Scientist: The target is a MoaD/ThiS family protein from Caulobacterales: MDERRRGRELAADLRPSAGNLLRRGGAPRMISVFVPSQLTAYTGGVTRVQAQGGTVGAVLDDLDRAYPGLKFRVIDEQDRVRRHMRLFVGQEETRDVRRSIAPGEELLIFGALSGG

The starting design is a 65-residue minibinder: ERNYQTARILDGRAYFEDGSISKTVLEIAFGVKLEEGKSYVIDAPADPDPDDPNATATIKPIEEQ

Co-folded model of the target and the binder:
């Protein structure tokens, strides 16, 4: 019965605008996030976690709600990615928290410096 | 404190204990080339100060023989 309940909740979000692919930000966007070993203390040792959000910043905000302190280790208070942190959406690196995350993409976080 | 992860390169992906990611992304992140069929260790400080100049991880091969 949980499958029907889950489907019903999704349908409720989708009900008023069934014509479009995704409703405005109303449908949950669960994004897989890869957490680097520097930060797995915040996730209890788990490398892959799930978060909601349509942008890098929104996902990081959601991660910080679940794992307090994690966001500050990745970006500073001005939303700038810290120097030793590398972020990828899918296969494309970004340092811009406003970068959108499409369905099926994931956010990958690494604590590494390439020679730049 | 240190944290270590092992990554095995198979068919263009890097496998960790609890999942896999693109080999290409890992190569770009660390600025290295990773060889098919080889394993690597990622050695990182655990929860370093975000401004610590030694906050970065390193990646090195395990199986060279």
């Amino acid at each position: 019965m949980d499958e029907r309940r889950r489907g019903r909740e999704l349908a409720a979000d989708l009900r008023p605008s069934a014509g479009n692919l995704l409703r405005r930000g109303g449908a949950p966007r669960m994004i897989s996030v890869f957490v680097p070993s520097q930060l797995t203390a915040y996730t209890g040792g788990v490398t892959r976690v799930q978060a909601q959000g349509g942008t890098v910043g929104a996902v990081l905000d959601d991660l910080d709600r679940a794992y307090p302190g994690l966001k500050f280790r990745v970006i500073d208070e001005q939303d700038r990615v810290r120097r030793h942190m590398r972020l990828f959406v899918g296969q494309e690196e970004t340092r811009d928290v406003r970068r959108s995350i499409a369905p099926g993409e994931e956010l990958l976080i690494f604590g590494a410096l390439s020679g730049g | 404190e240190r944290n270590y992860q092992t990554a095995r390169i198979l068919d263009g992906r890097a496998y960790f204990e609890d999942g896999s990611i693109s080999k290409t992304v890992l190569e770009i992140a660390f600025g290295v080339k990773l060889e098919e069929g080889k394993s690597y260790v990622i050695d990182a400080p655990a929860d370093p100060d975000p401004d610590d100049p030694n906050a970065t991880a390193t990646i090195k091969p395990i199986e060279e023989q």

What does the site look like?

Colleague: Target strands present a hydrophobic patch of F34, L108, F110 and F88, covered by the binder's first helix and neighbouring strands. Binder loops reach target Q38, Y42, R73, R82 and the stretch from G111 to L113. All structures and effects on binding here are computed predictions, not measurements.

Scientist: What does replacing D with I at binder position 49 do?

Colleague: The design ranks worse. Either loop residue only grazes target R73, and binder N3 gains a hydrogen bond to target T40, so the contacts don't explain it. Losing a negative charge near arginine may matter.

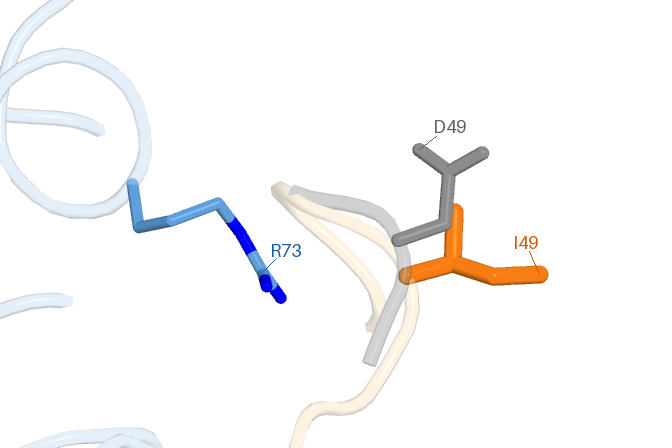
D to I at position 49 near target R73, with the old side chain gray, the new one orange and target residues blue. Throughout, dashed lines are the polar contacts of just the one model drawn; the text goes by what most predictions agree on, which may be fewer bonds.

Scientist: How about I to F at position 21, A to E at 29 and P to E at 50?

Colleague: Predicted binding is far weaker, with no reliable pose. Originally, strand residue I21 sits against target F34, L108 and F110, helix residue A29 against F88 and F110, and loop residue P50 against R73 and R82. A charge on the hydrophobic patch could be costly, but no replacement is isolated.

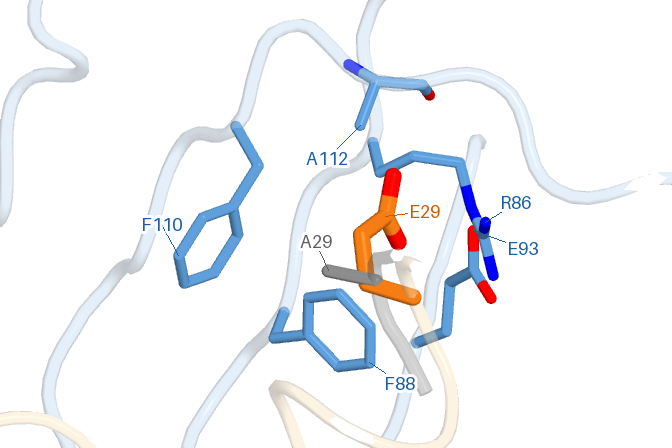
A to E at position 29, overlaid on the earlier pose, with target R86, F88, F110 and A112.

Scientist: And F to N at position 30, A to I at 44 and D to E at 49?

Colleague: That ranks far worse, and the binder cannot be placed confidently. Helix residue F30 normally contacts target A112, and strand residue A44 contacts target Q38. Lost nonpolar surface at 30 or crowding at 44 are possible causes.

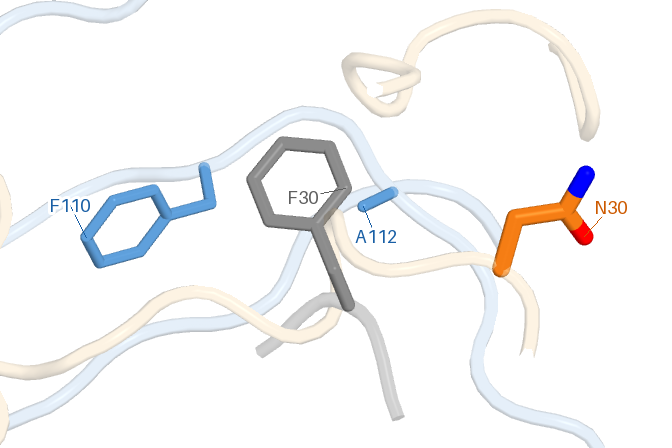
F to N at position 30, overlaid on the earlier pose, with target F110 and A112.

Scientist: Suppose we take Q to Y at position 5, I to R at 21 and L to V at 26?

Colleague: The predicted effect is strongly negative, leaving the pose uncertain. Strand residue Q5 originally hydrogen-bonds to target T47, while I21 and helix residue L26 both cover target F110. Arginine seems ill suited to that greasy surface, though all three may contribute.

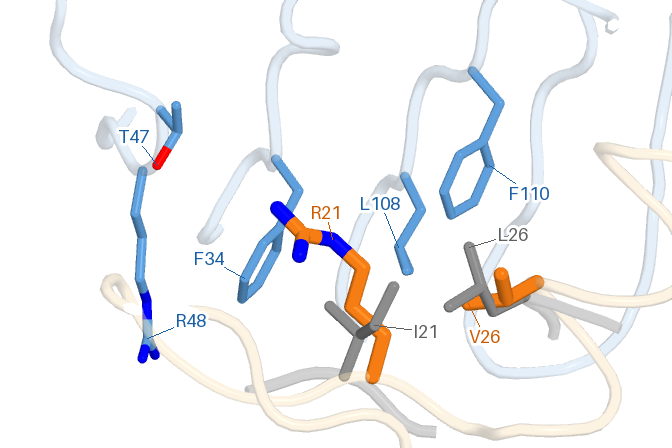
I to R at position 21 and L to V at 26, with target F34, L108 and F110.

Scientist: What about D to N at position 18, L to D at 26 and A to T at 44?

Colleague: It ranks far worse, without a dependable pose. The original loop residue D18 hydrogen-bonds to the backbone of target T47, which asparagine could in principle also do. I suspect the aspartate replacing leucine against target F110, but cannot separate the three.

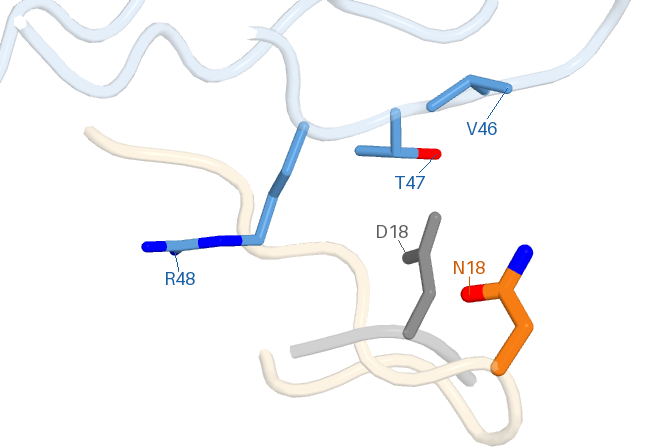
D to N at position 18, overlaid on the earlier pose, with target V46, T47 and R48.

Scientist: How do S to Y at position 22, A to G at 46 and A to V at 55 fare?

Colleague: Predicted binding is weaker. On the strand, Y22 leans on target Q91 in place of serine's hydrogen bond, although binder T24 gains one there. In the loops, position 46 still only brushes target Q38, while V55 gains a backbone hydrogen bond to Q38 and contact with target H84. Glycine's flexibility might offset those gains.

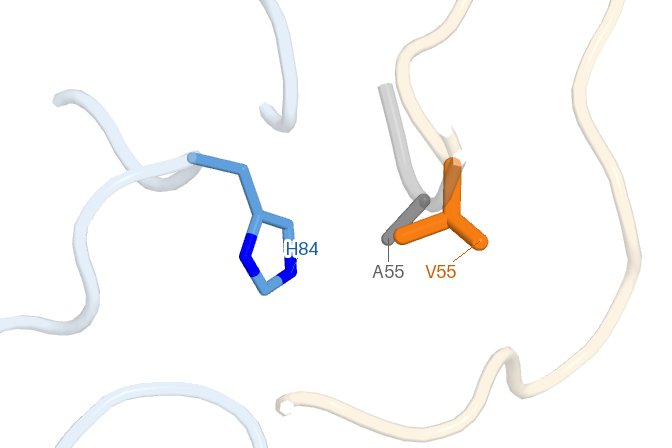
A to V at position 55, with target H84.

Scientist: And V to A at position 25, A to P at 29 and F to L at 30?

Colleague: The design ranks far worse, and no trustworthy pose emerges. All three lie in the helix, where V25 normally meets target F88, Q91 and F110, and A29's backbone hydrogen-bonds to target R86. Smaller side chains could leave gaps, and proline could distort the helix.

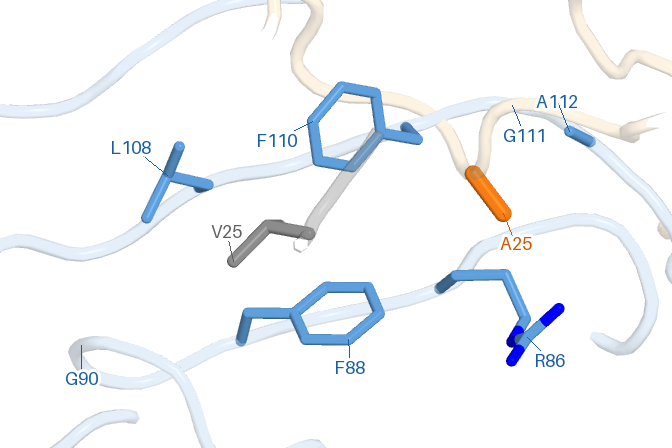
V to A at position 25, overlaid on the earlier pose, with target F88, L108 and F110.

Scientist: What happens with I to K at position 28?

Colleague: The predicted effect is positive, and this becomes the running best. Lysine keeps isoleucine's contact with target F88 and backbone hydrogen bond to R86, and adds a hydrogen bond to the backbone of target Q91. Its long carbon chain and polar tip probably suit the patch's edge. Binder Q5 and A44 also gain interactions with target S37.

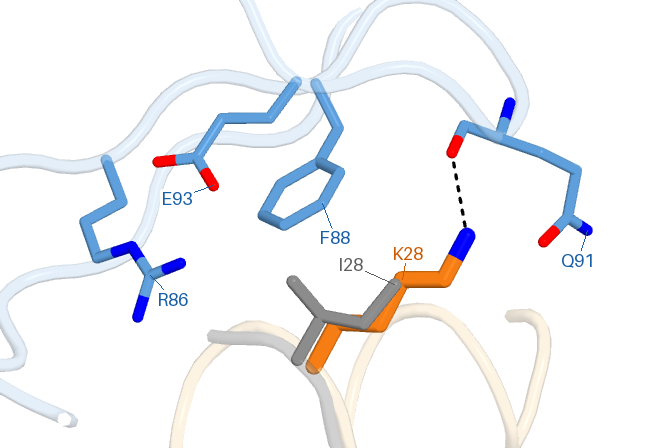
I to K at position 28, with target R86, F88, Q91 and E93.

Scientist: With K28 in place, what about I to V at position 21?

Colleague: It ranks worse. The shorter side chain keeps target F34 and L108 but loses F110, which plausibly loosens the hydrophobic packing, even though binder T56 picks up target H84.

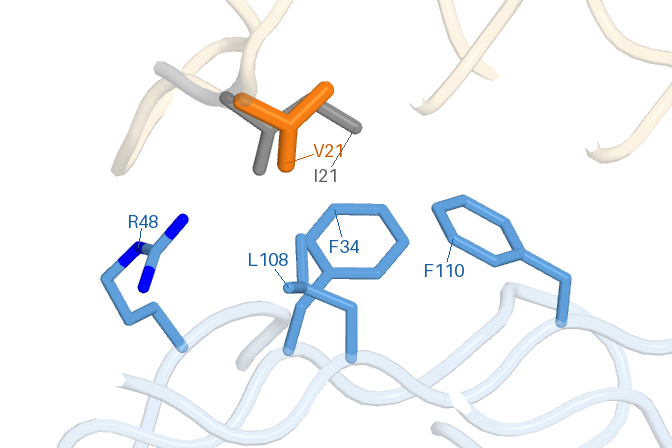
I to V at position 21, with target F34, R48, L108 and F110.

Scientist: And A to V at position 7, I to V at 21 and T to A at 56 together?

Colleague: Predicted binding is stronger, making this the running best. Strand position 7 has no persistent target contact either way, V21 again loses target F110, and loop residue A56 touches target A112 and L113 as threonine does. The recent gains at target S37 disappear. The contacts don't explain the improvement, but since V21 alone ranks worse, one or both companions presumably compensate.

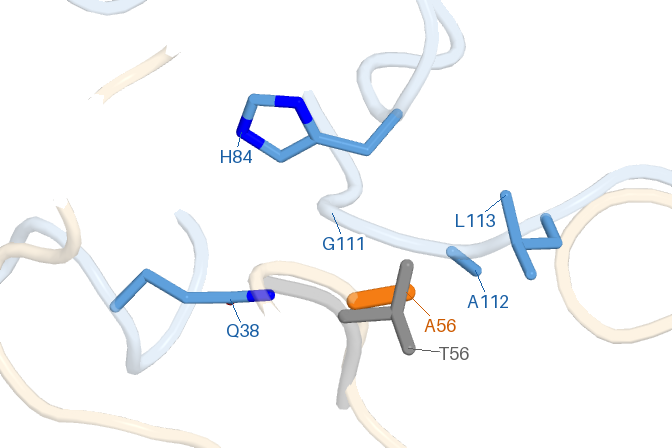
T to A at position 56, with target H84, G111, A112 and L113.

Scientist: What comes of V to I at position 25, K to M at 28 and A to L at 29?

Colleague: That ranks far worse than the running best. I25 keeps valine's partners and L29 reaches target L113, but positions 28 and 29 both lose their backbone hydrogen bonds to target R86. Hydrogen bonds from binder 22 and 28 to target Q91 also vanish. The extra bulk may shift the helix off its polar anchors.

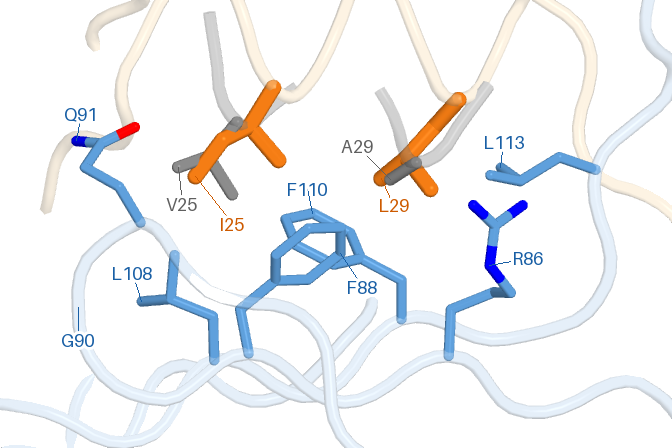
A to L at position 29 and V to I at 25, with target R86, F88, Q91, F110 and L113.

Scientist: How about A to H at position 55?

Colleague: The predicted effect is negative. In the running best, A55 already has a backbone hydrogen bond to target Q38 and rests against H84. Histidine keeps both, so the contacts offer no explanation.

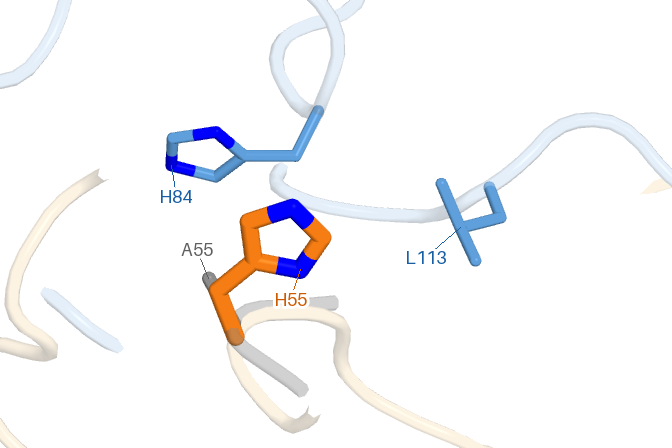
A to H at position 55, with target H84 and L113.

Scientist: And E to Q at position 1, N to V at 3 and Y to W at 15?

Colleague: The design ranks better and becomes the running best. Positions 1 and 15 make no lasting target contact before or after. V3 stays against target S37 but loses asparagine's hydrogen bond to its backbone, while binder Q5 and A44 regain their S37 interactions. Valine may favor the binder's strand, though the credit cannot be assigned.

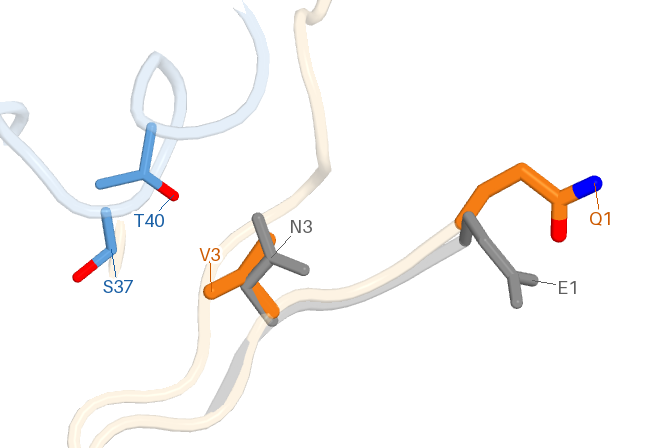
N to V at position 3 and E to Q at 1, with target S37 and T40.

Scientist: What about F to Y at position 30, G to F at 31 and P to V at 50?

Colleague: Predicted binding is much weaker. Y30 trades target A112 for F110 and L113, the new loop residue F31 meets target R86, and V50 keeps proline's partners. Binder A57's backbone pairing slips from target G111 to A112 and S114, and A55 loses target H84. The added bulk may displace that loop.

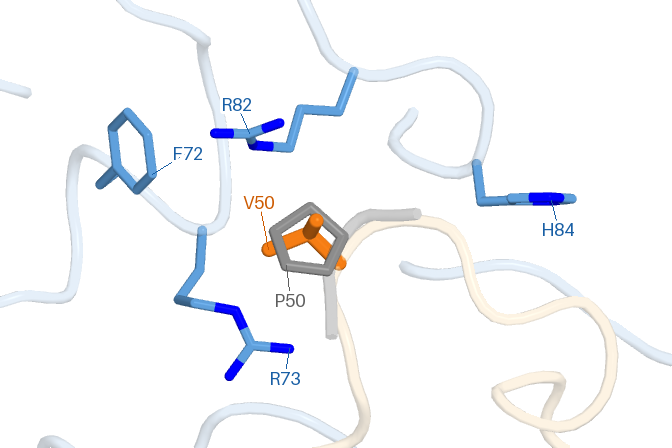
P to V at position 50, with target F72, R73, R82 and H84.

Scientist: What does D to V at position 47 do?

Colleague: It ranks far worse. Valine keeps this loop's backbone bond to target Q38 and contact with Y42, but loses aspartate's hydrogen bond to Y42 and salt bridge with target R73. Those polar interactions appear important, since gains nearby, including a salt bridge from binder D51 to target R82, do not make up for them.

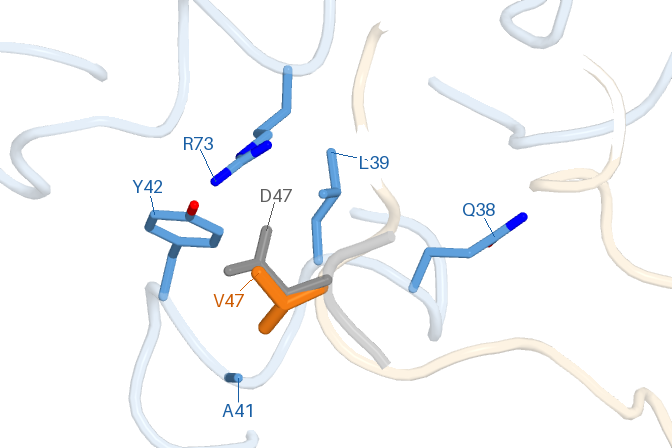
D to V at position 47, with target Q38, Y42 and R73.

Scientist: And A to I at position 56?

Colleague: The predicted effect is strongly negative. Isoleucine adds target S114 to alanine's partners, A112 and L113. However, binder A55 loses target Q38 and H84, and A57's backbone pairing moves from target G111 to A112. A side chain larger than alanine or threonine seems to push the loop out of register.

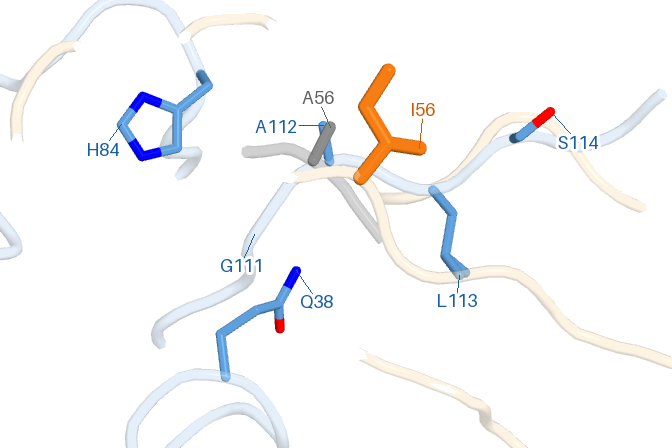
A to I at position 56, with target Q38, H84, G111, A112, L113 and S114.

Scientist: Which design is best overall?

Colleague: The one carrying Q1, V3, V7, W15, V21, K28 and A56. It ranks far better than the start, with a confidently predicted interface: QRVYQTVRILDGRAWFEDGSVSKTVLEKAFGVKLEEGKSYVIDAPADPDPDDPNAAATIKPIEEQ

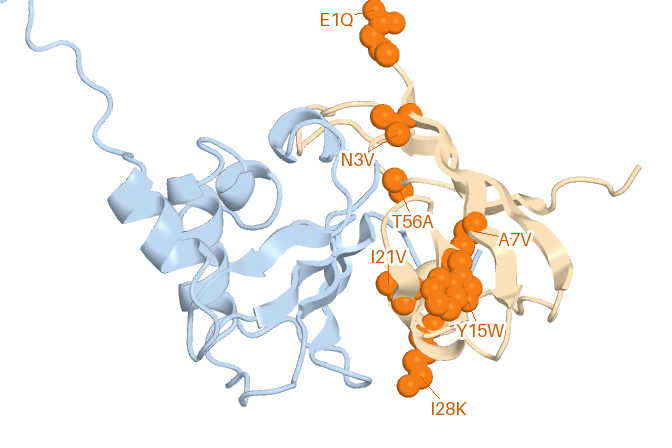
The final complex, with the target pale blue, the binder pale orange and side chains that differ from the start as orange spheres.

Scientist: So what does this target want from a binder?

Colleague: The predictions favor nonpolar side chains at binder positions 21, 25, 26 and 29 over the target's F34, F88, L108 and F110 patch, with alanine at 29 and phenylalanine alongside at 30. Around that core, they favor lysine at 28, reaching target Q91, and aspartate at 47, engaging target Y42 and R73. Positions 55 and 56 do best small, with A57's backbone paired to target G111.

They disfavor replacing the aspartates at 47 or 49 with hydrophobic residues, and enlarging side chains where backbone hydrogen bonds to target R86 or G111 could be lost. Charges in the middle of the patch also look best avoided, although that evidence comes only from combined replacements.